# Engineering a Nanobody Against a Clostridium DUF3785 Domain-Containing Protein

Target sequence: MIYKFKFEDKEYTLEEENLEYFANDENEELQEFDTEKVLELLSNSNEAEFQNAYYESCCSNCRAGKEEKKKVFDFLEFYFYAYGKNNKFITSSIDNQYDKKSFTRLNREGIVDKSYLVTVIVCKNCGMYSIEVEEFEL

Starting nanobody: QVQLVESGGGLVQPGGRLRLSCAASGFISSNYPMQWYRQSPGTERELVAAILGDNSGPDYGDSVKGRFTISRDNAKTTVYLEMNSLKPEDTATYYCSAYQNGQHYWGRGTQVTVSS

Modelled complex:
Amino acid sequence: MIYKFKFEDKEYTLEEENLEYFANDENEELQEFDTEKVLELLSNSNEAEFQNAYYESCCSNCRAGKEEKKKVFDFLEFYFYAYGKNNKFITSSIDNQYDKKSFTRLNREGIVDKSYLVTVIVCKNCGMYSIEVEEFEL
Amino acid sequence: QVQLVESGGGLVQPGGRLRLSCAASGFISSNYPMQWYRQSPGTERELVAAILGDNSGPDYGDSVKGRFTISRDNAKTTVYLEMNSLKPEDTATYYCSAYQNGQHYWGRGTQVTVSS
Repeated sequence: MIYKFKFEDKEYTLEEENLEYFANDENEELQEFDTEKVLELLSNSNEAEFQNAYYESCCSNCRAGKEEKKKVFDFLEFYFYAYGKNNKFITSSIDNQYDKKSFTRLNREGIVDKSYLVTVIVCKNCGMYSIEVEEFEL
Repeated sequence: QVQLVESGGGLVQPGGRLRLSCAASGFISSNYPMQWYRQSPGTERELVAAILGDNSGPDYGDSVKGRFTISRDNAKTTVYLEMNSLKPEDTATYYCSAYQNGQHYWGRGTQVTVSS
């Protein structure tokens, strides 16, 4: 699966080959949720809008800004929620399957029991990206 | 460290409106998800609204959907809760919150009272 987007007239391509890491929650791992699923969700959504992000550590791949001794380093970020039941992926905040029902409503209906914050982080210089999944109490 | 300061609460008549503000600092990223919760005496704290980054995927509690709007300013230092068509059951202490490192960070809260 390949996902492409533009930010400030530059095109970024997210695919298996330029993934730096996928880090699932250490204690409450979300099953049936991997990089391919994330790229599929992003590709099917019209709502993904990446934003500038400034981190205190440089990109581990290209290290852009390190030699210039910058204090902050340029990335792009997109956040969304993934919702699970019994630690297995069910739907997300960017998925259209459940008519965009809130976590609260889906939980009350017994469809999901846990929310996760998914963070997609893209280096603005080289385009390497990472995905982080952490249990997120709503 | 994360710091959250709410303001804008008060006394308002049914059908009225209020705008709550939360000044936020100390996050890993200015895009970090933020939430509003509320709590009435004798009840559990409940989610009112959540925002992800600028305009993506806000989540609302069912009782406030269509009446409340969460938003963030352009500088991403302030999160707002626009409350319209207020009802007596909206009376509560409203808390700005962020969930990070397995725990909620809370503001001190601001009181909203909807009464004739």

The site centres on target strands bearing Tyr79, Tyr81 and Leu117, flanked by a helix and a C-terminal tail. The nanobody initially packs Tyr32 and Pro33 of CDR1 and Leu52 of CDR2 against the strands, while Tyr99 of CDR3 meets the tail. Numbering is sequential along each chain, without antibody conventions.

All structures and binding outcomes here come from computed models, not measurements. Each mutant is compared with the parent, the best design so far.

## 1. Substitutions in all three CDRs

The first mutant has asparagine in place of Ser29, glutamate in place of Tyr32 and Asp59, and tryptophan in place of Tyr99. It is predicted to bind far worse, and no reliable complex emerges. All four original residues touch the target, so the cause is unresolved, although replacing Tyr32 may put an unwelcome charge beside the target's hydrophobic Leu117.

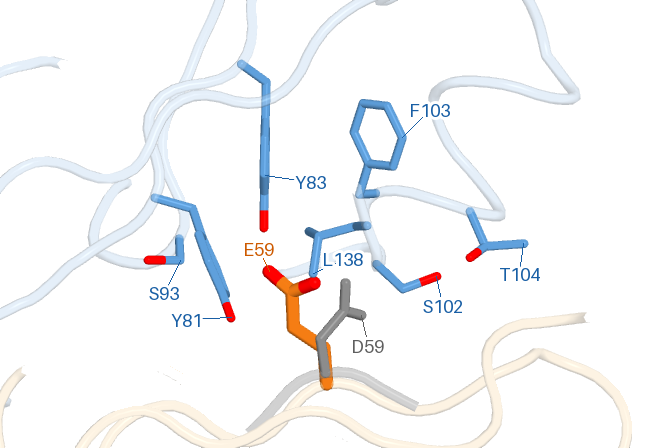
Glutamate in place of Asp59, overlaid on the parent's pose near target Ser102 and Phe103, with the old side chain gray, the new orange and target residues blue. Throughout, dashed lines are the polar contacts of just the one model drawn; only those that persist from model to model count as bonds in the text.

## 2. Substitutions in all three CDRs

With tyrosine in place of Ser29, isoleucine in place of Tyr32, lysine in place of Ser56 and glycine in place of Tyr99, predicted binding is far weaker. The model cannot place this mutant with confidence. Glycine removes the ring that lies against target Phe136 and Glu137, a plausible but unisolated cost.

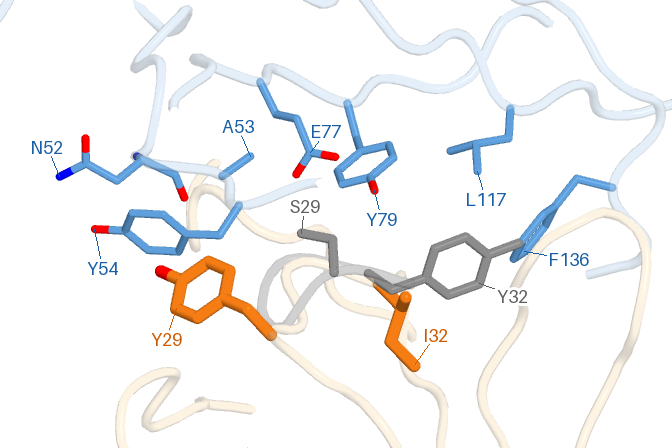
Tyrosine in place of Ser29 and isoleucine in place of Tyr32, overlaid on the parent's pose near target Glu77 and Tyr79.

## 3. A substitution in CDR1

Leucine in place of Pro33 gives a mutant predicted to bind far worse, with no dependable pose. The proline nestles against target Tyr79, Leu117 and Phe136. Leucine is also hydrophobic, so the loss probably reflects its greater reach or the removal of proline's backbone constraint.

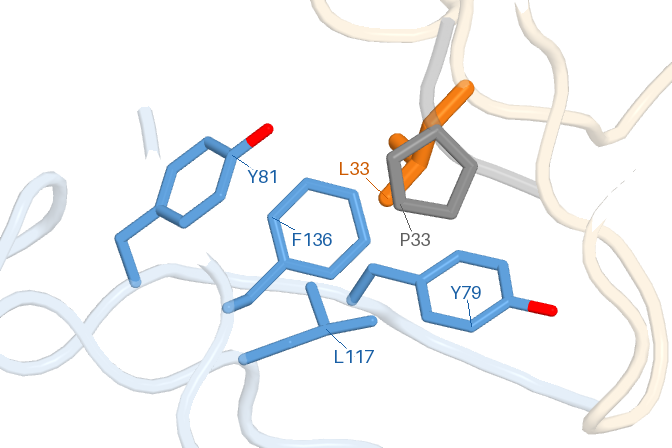
Leucine in place of Pro33, with target Tyr79, Leu117 and Phe136.

## 4. Substitutions in all three CDRs

This mutant carries arginine in place of Pro33, aspartate in place of Ser56, tryptophan in place of Tyr99 and glycine in place of His104. It is predicted to bind far more weakly, and its placement is uncertain. Ser56 and His104 only graze the target, so suspicion falls on the enlarged residues, especially an arginine at proline's hydrophobic patch.

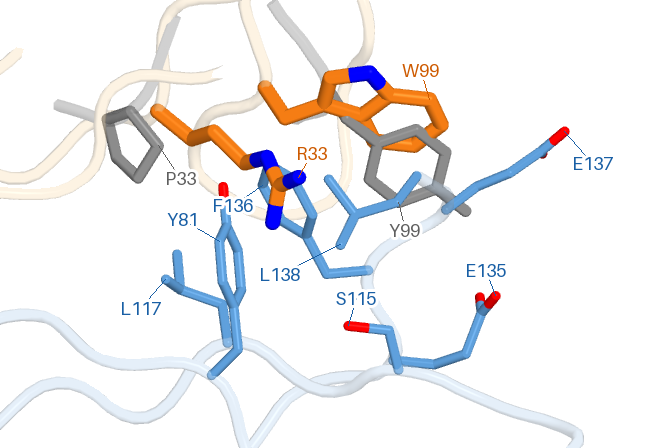
Arginine in place of Pro33 and tryptophan in place of Tyr99, overlaid on the parent's pose near target Leu117 and Phe136.

## 5. Substitutions in CDR1 and CDR2

Valine in place of Ser29, serine in place of Asn31, glycine in place of Tyr32 and asparagine in place of Leu52 yield a mutant predicted to bind worse. The pose shifts, and positions 29 and 31 lose their hydrogen bonds to target Glu77. Leu52 spans target Tyr79, Phe80 and Tyr81, whereas the polar asparagine keeps only Tyr81. New contacts elsewhere apparently fail to compensate.

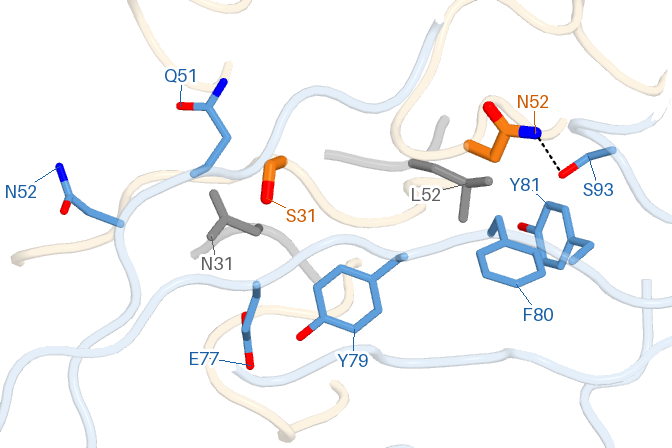
Serine in place of Asn31 and asparagine in place of Leu52, with target Gln51, Tyr79 and Tyr81.

## 6. A substitution in CDR2

Arginine in place of Asp54 is predicted to weaken binding. Both residues merely brush target Gln51, so local contacts explain little. Elsewhere, the nanobody's Ser29 loses its hydrogen bond to target Glu77, while Tyr99 gains one to target Glu134.

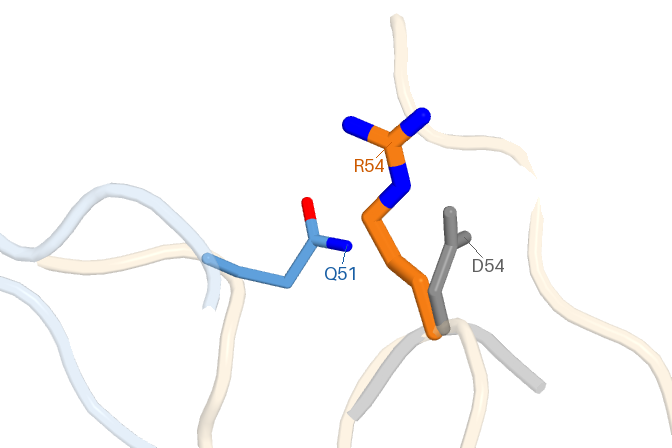
Arginine in place of Asp54, beside target Gln51.

## 7. Substitutions in all three CDRs

Here tryptophan stands in place of both Tyr32 and Tyr99, methionine in place of Gln35 and valine in place of Leu52. The mutant is predicted to bind far worse and has no trustworthy pose. All four positions contact the patch around target Tyr79 and Phe136, which two larger rings may crowd.

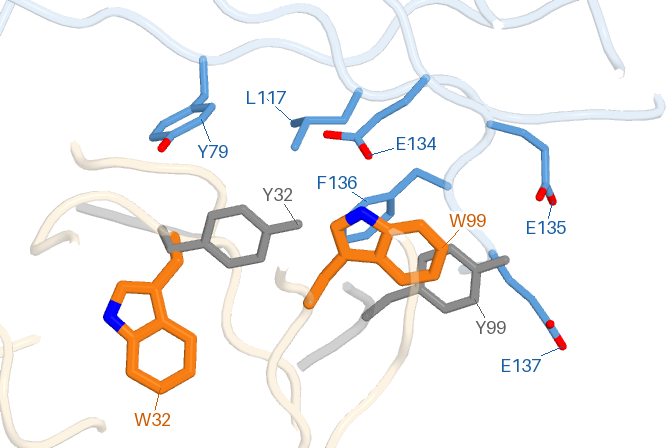
Tryptophan in place of Tyr32 and Tyr99, overlaid on the parent's pose near target Tyr79, Leu117 and Phe136.

## 8. Substitutions in all three CDRs

With leucine in place of Ile28, serine in place of Asp54, tyrosine in place of Gly57 and arginine in place of Gly102, the mutant is predicted to bind more tightly. It becomes the parent, keeping all four.

Positions that had little or no contact now engage: Leu28 with target Glu56 and Val72, Ser54 with target Gln51, and Tyr57 with target Glu47. Arg102 forms a salt bridge with target Glu134. The broader footprint plausibly outweighs contacts lost by the nanobody's Asn31.

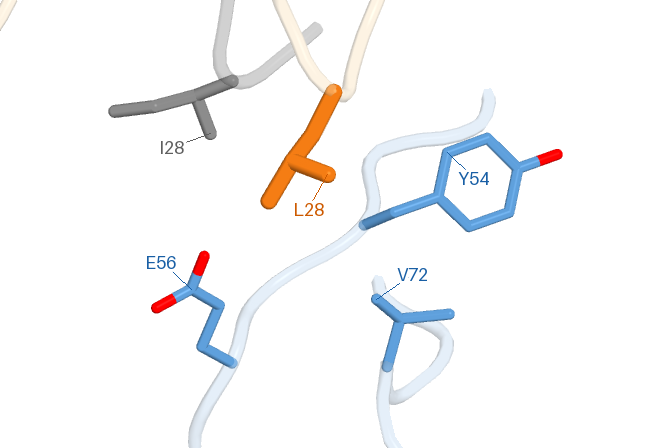
Leucine in place of Ile28, with the parent overlaid on the mutant's pose near target Tyr54, Glu56 and Val72.

## 9. A substitution in CDR2

Lysine in place of Ser54 is predicted to bind worse. Serine rests against target Gln51, whereas lysine only skims target Glu49, without a salt bridge. The nanobody's Ser29 also loses a hydrogen bond to the backbone of target Tyr54. Together with the arginine result, this suggests that long, positive side chains fit poorly here despite the nearby acid.

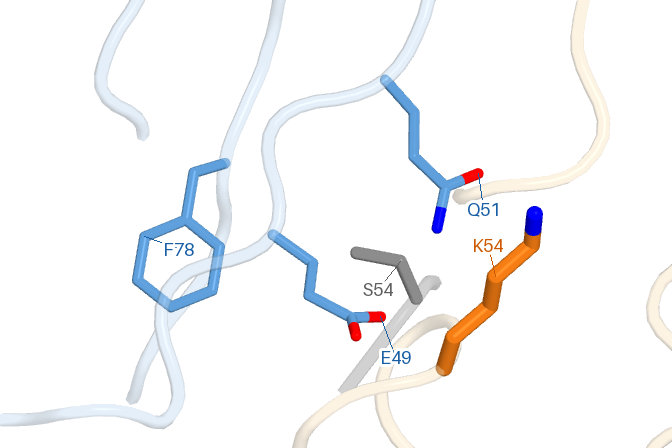
Lysine in place of Ser54, with target Glu49, Gln51 and Phe78.

## 10. Substitutions in CDR1 and CDR3

Asparagine in place of Ser29, leucine in place of Tyr32, glutamate in place of Gln100 and glutamine in place of Asn101 give a mutant predicted to bind better. All four pass into the new parent.

Asn29 keeps serine's hydrogen bond to the backbone of target Tyr54 and adds packing against that residue and target Ala53. Gln101, longer than the asparagine that made no lasting contact, also bonds to that backbone and lies against target Tyr55. Leu32 and Glu100 make no stable contact. The two amides are the likeliest contributors, though neither is tested alone.

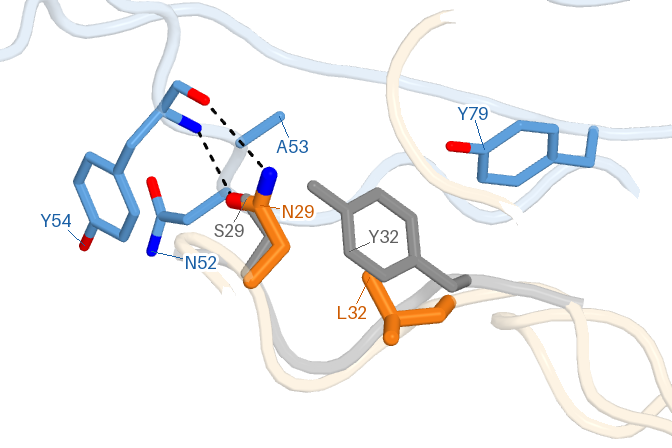
Asparagine in place of Ser29 and leucine in place of Tyr32, with target Ala53, Tyr54 and Tyr79.

## 11. A substitution in CDR2

Threonine in place of Pro58 is predicted to tighten binding, and this mutant becomes the parent. Neither residue contacts the target consistently, but the neighbours change. Asn55 now meets target Phe78, while Tyr57 packs against target Tyr81 and hydrogen-bonds to target Tyr83. Removing proline's constraint probably lets the loop settle differently.

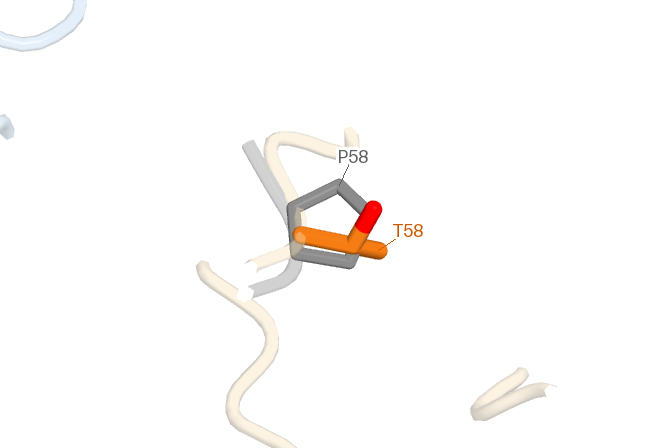
Threonine in place of Pro58, with no target residue close enough to draw.

## 12. Substitutions in all three CDRs

This mutant has arginine in place of Asn29, valine in place of Leu52, leucine in place of Ser54 and serine in place of Gln101. Its predicted binding is far weaker. Arg29 gains a salt bridge to target Glu77, but positions 29 and 101 both release the backbone of target Tyr54. Val52 loses target Phe80, and Leu54 loses target Phe78. One new charge pair seems a poor exchange for this close fit.

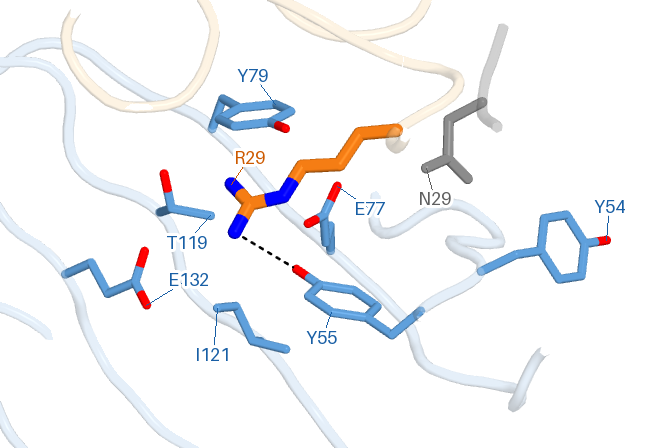
Arginine in place of Asn29, with target Tyr54, Tyr55 and Glu77.

## 13. Substitutions in all three CDRs

With valine in place of Pro33, glutamine in place of Ser54, methionine in place of Asp59 and tyrosine in place of Arg102, the mutant is predicted to bind worse. Val33 and Met59 touch more target residues than their predecessors, but methionine loses hydrogen bonds to target Ser102 and Phe103. Gln54 gives up target Phe78, and Tyr102 makes a hydrogen bond where arginine now forms a salt bridge, at target Glu132. Extra packing does not guarantee improvement.

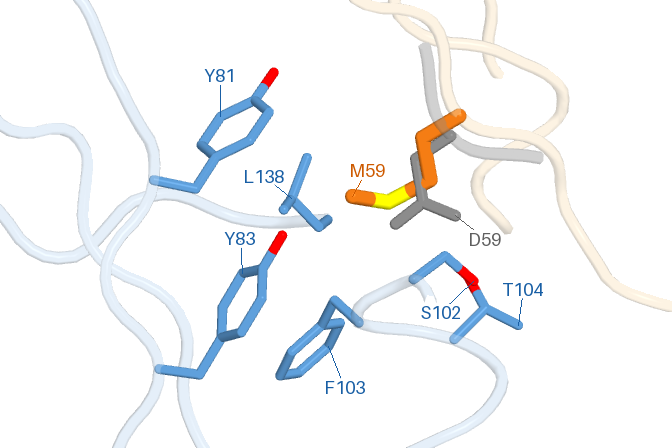
Methionine in place of Asp59, with target Tyr81, Ser102, Phe103 and Leu138.

## 14. Substitutions in all three CDRs

Serine in place of Asn29, aspartate in place of Ser54, phenylalanine in place of Tyr57 and arginine in place of His104 leave predicted binding about the same. The parent is retained. Ser29 preserves the backbone bond to target Tyr54, and Phe57 keeps its packing on target Tyr81 while losing the bond to target Tyr83. Asp54 makes less contact, and Arg104 trades a hydrogen bond with target Glu134 for one with the Glu137 backbone. Gains and losses may cancel.

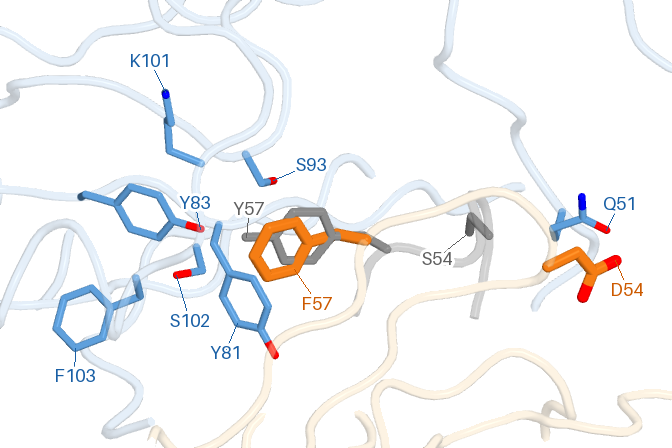
Phenylalanine in place of Tyr57 and aspartate in place of Ser54, with target Gln51, Tyr81 and Tyr83.

## 15. A substitution in CDR2

A mutant with proline in place of Asp59 is predicted to bind about as well as the parent, which stays. Proline forfeits the hydrogen bonds to target Ser102 and Phe103 and leans on target Tyr81 instead. Those bonds appear replaceable, so their loss alone may not explain mutant 13.

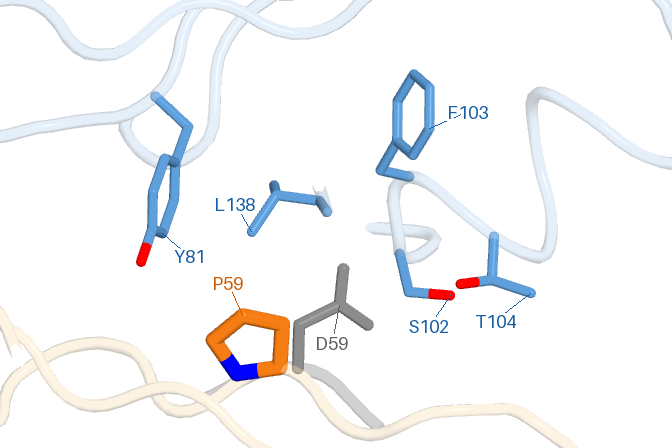
Proline in place of Asp59, with target Tyr81, Ser102 and Phe103.

## 16. A substitution in CDR1

Phenylalanine in place of Asn29 is predicted to bind far more weakly. The ring packs against target Ala53, Tyr54 and Tyr55 but cannot supply a side-chain hydrogen bond. Both it and the nanobody's Gln101 lack the parent's bonds to the target Tyr54 backbone, and framework Arg45 loses its salt bridge to target Glu137. Bulk here seems to disturb even distant contacts.

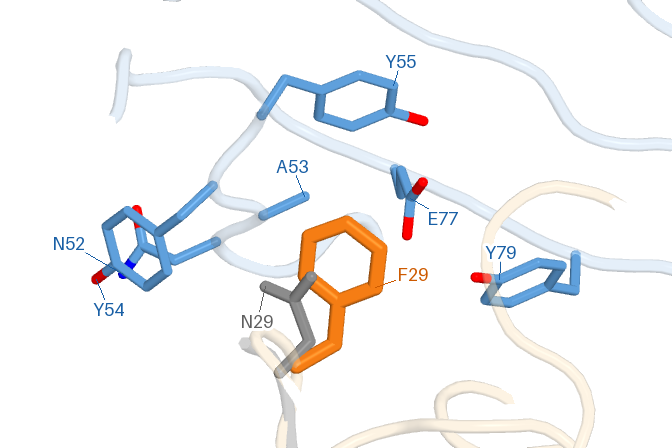
Phenylalanine in place of Asn29, with target Ala53, Tyr54 and Tyr55.

## 17. Substitutions in CDR1 and CDR3

Isoleucine in place of Leu28, tyrosine in place of Pro33, glutamate in place of Tyr99 and phenylalanine in place of Gln101 produce a mutant predicted to bind far worse. No convincing complex is found. Tyr99 normally packs against target Tyr79, Leu117 and Phe136 and bonds to target Glu134, which glutamate could repel. Crowding at position 33 may also contribute.

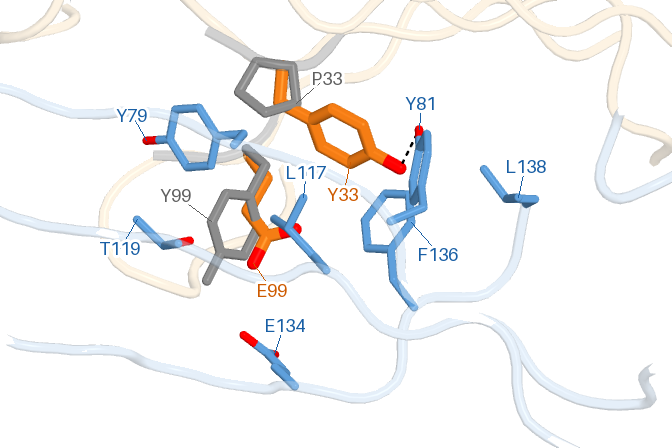
Glutamate in place of Tyr99 and tyrosine in place of Pro33, with target Tyr79, Leu117, Glu134 and Phe136.

## The resulting design

Mutant 11, which includes the substitutions of mutants 8 and 10, is the best overall. Its modelled interface is confident, and it is predicted to bind far better than the starting nanobody.

Final sequence: QVQLVESGGGLVQPGGRLRLSCAASGFLNSNLPMQWYRQSPGTERELVAAILGSNSYTDYGDSVKGRFTISRDNAKTTVYLEMNSLKPEDTATYYCSAYEQRQHYWGRGTQVTVSS

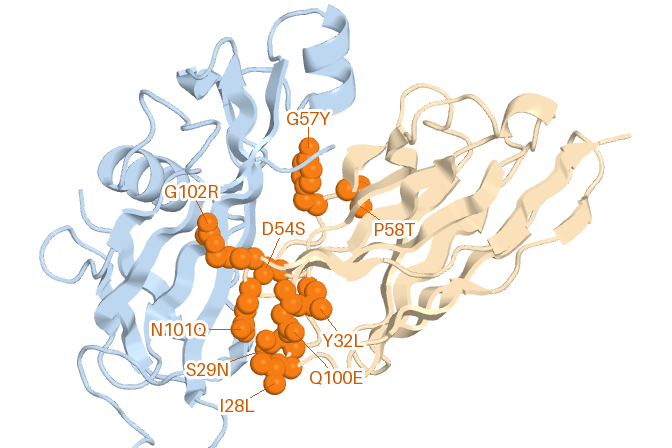
The final complex, with the target pale blue, the nanobody pale orange and side chains that differ from the start as orange spheres.

## What this target wants

The predictions favor a hydrophobic centre, with the nanobody's Pro33, Leu52 and Tyr99 covering target Tyr79, Tyr81, Leu117 and Phe136. Every mutant altering one of these three fares worse, although only Pro33 is tested alone.

Around this centre, they favor a small polar residue at nanobody position 29 and glutamine at 101, both bonding to the backbone of target Tyr54. In CDR2, the preferred combination is a small residue at 54, an aromatic ring at 57 and threonine rather than proline at 58, while 59 accepts aspartate or proline. Arginine at 102 complements the target's acidic Glu132 and Glu134.

The models argue against bulky side chains at nanobody positions 29 and 33, long positive ones at 54, and charges in the hydrophobic centre.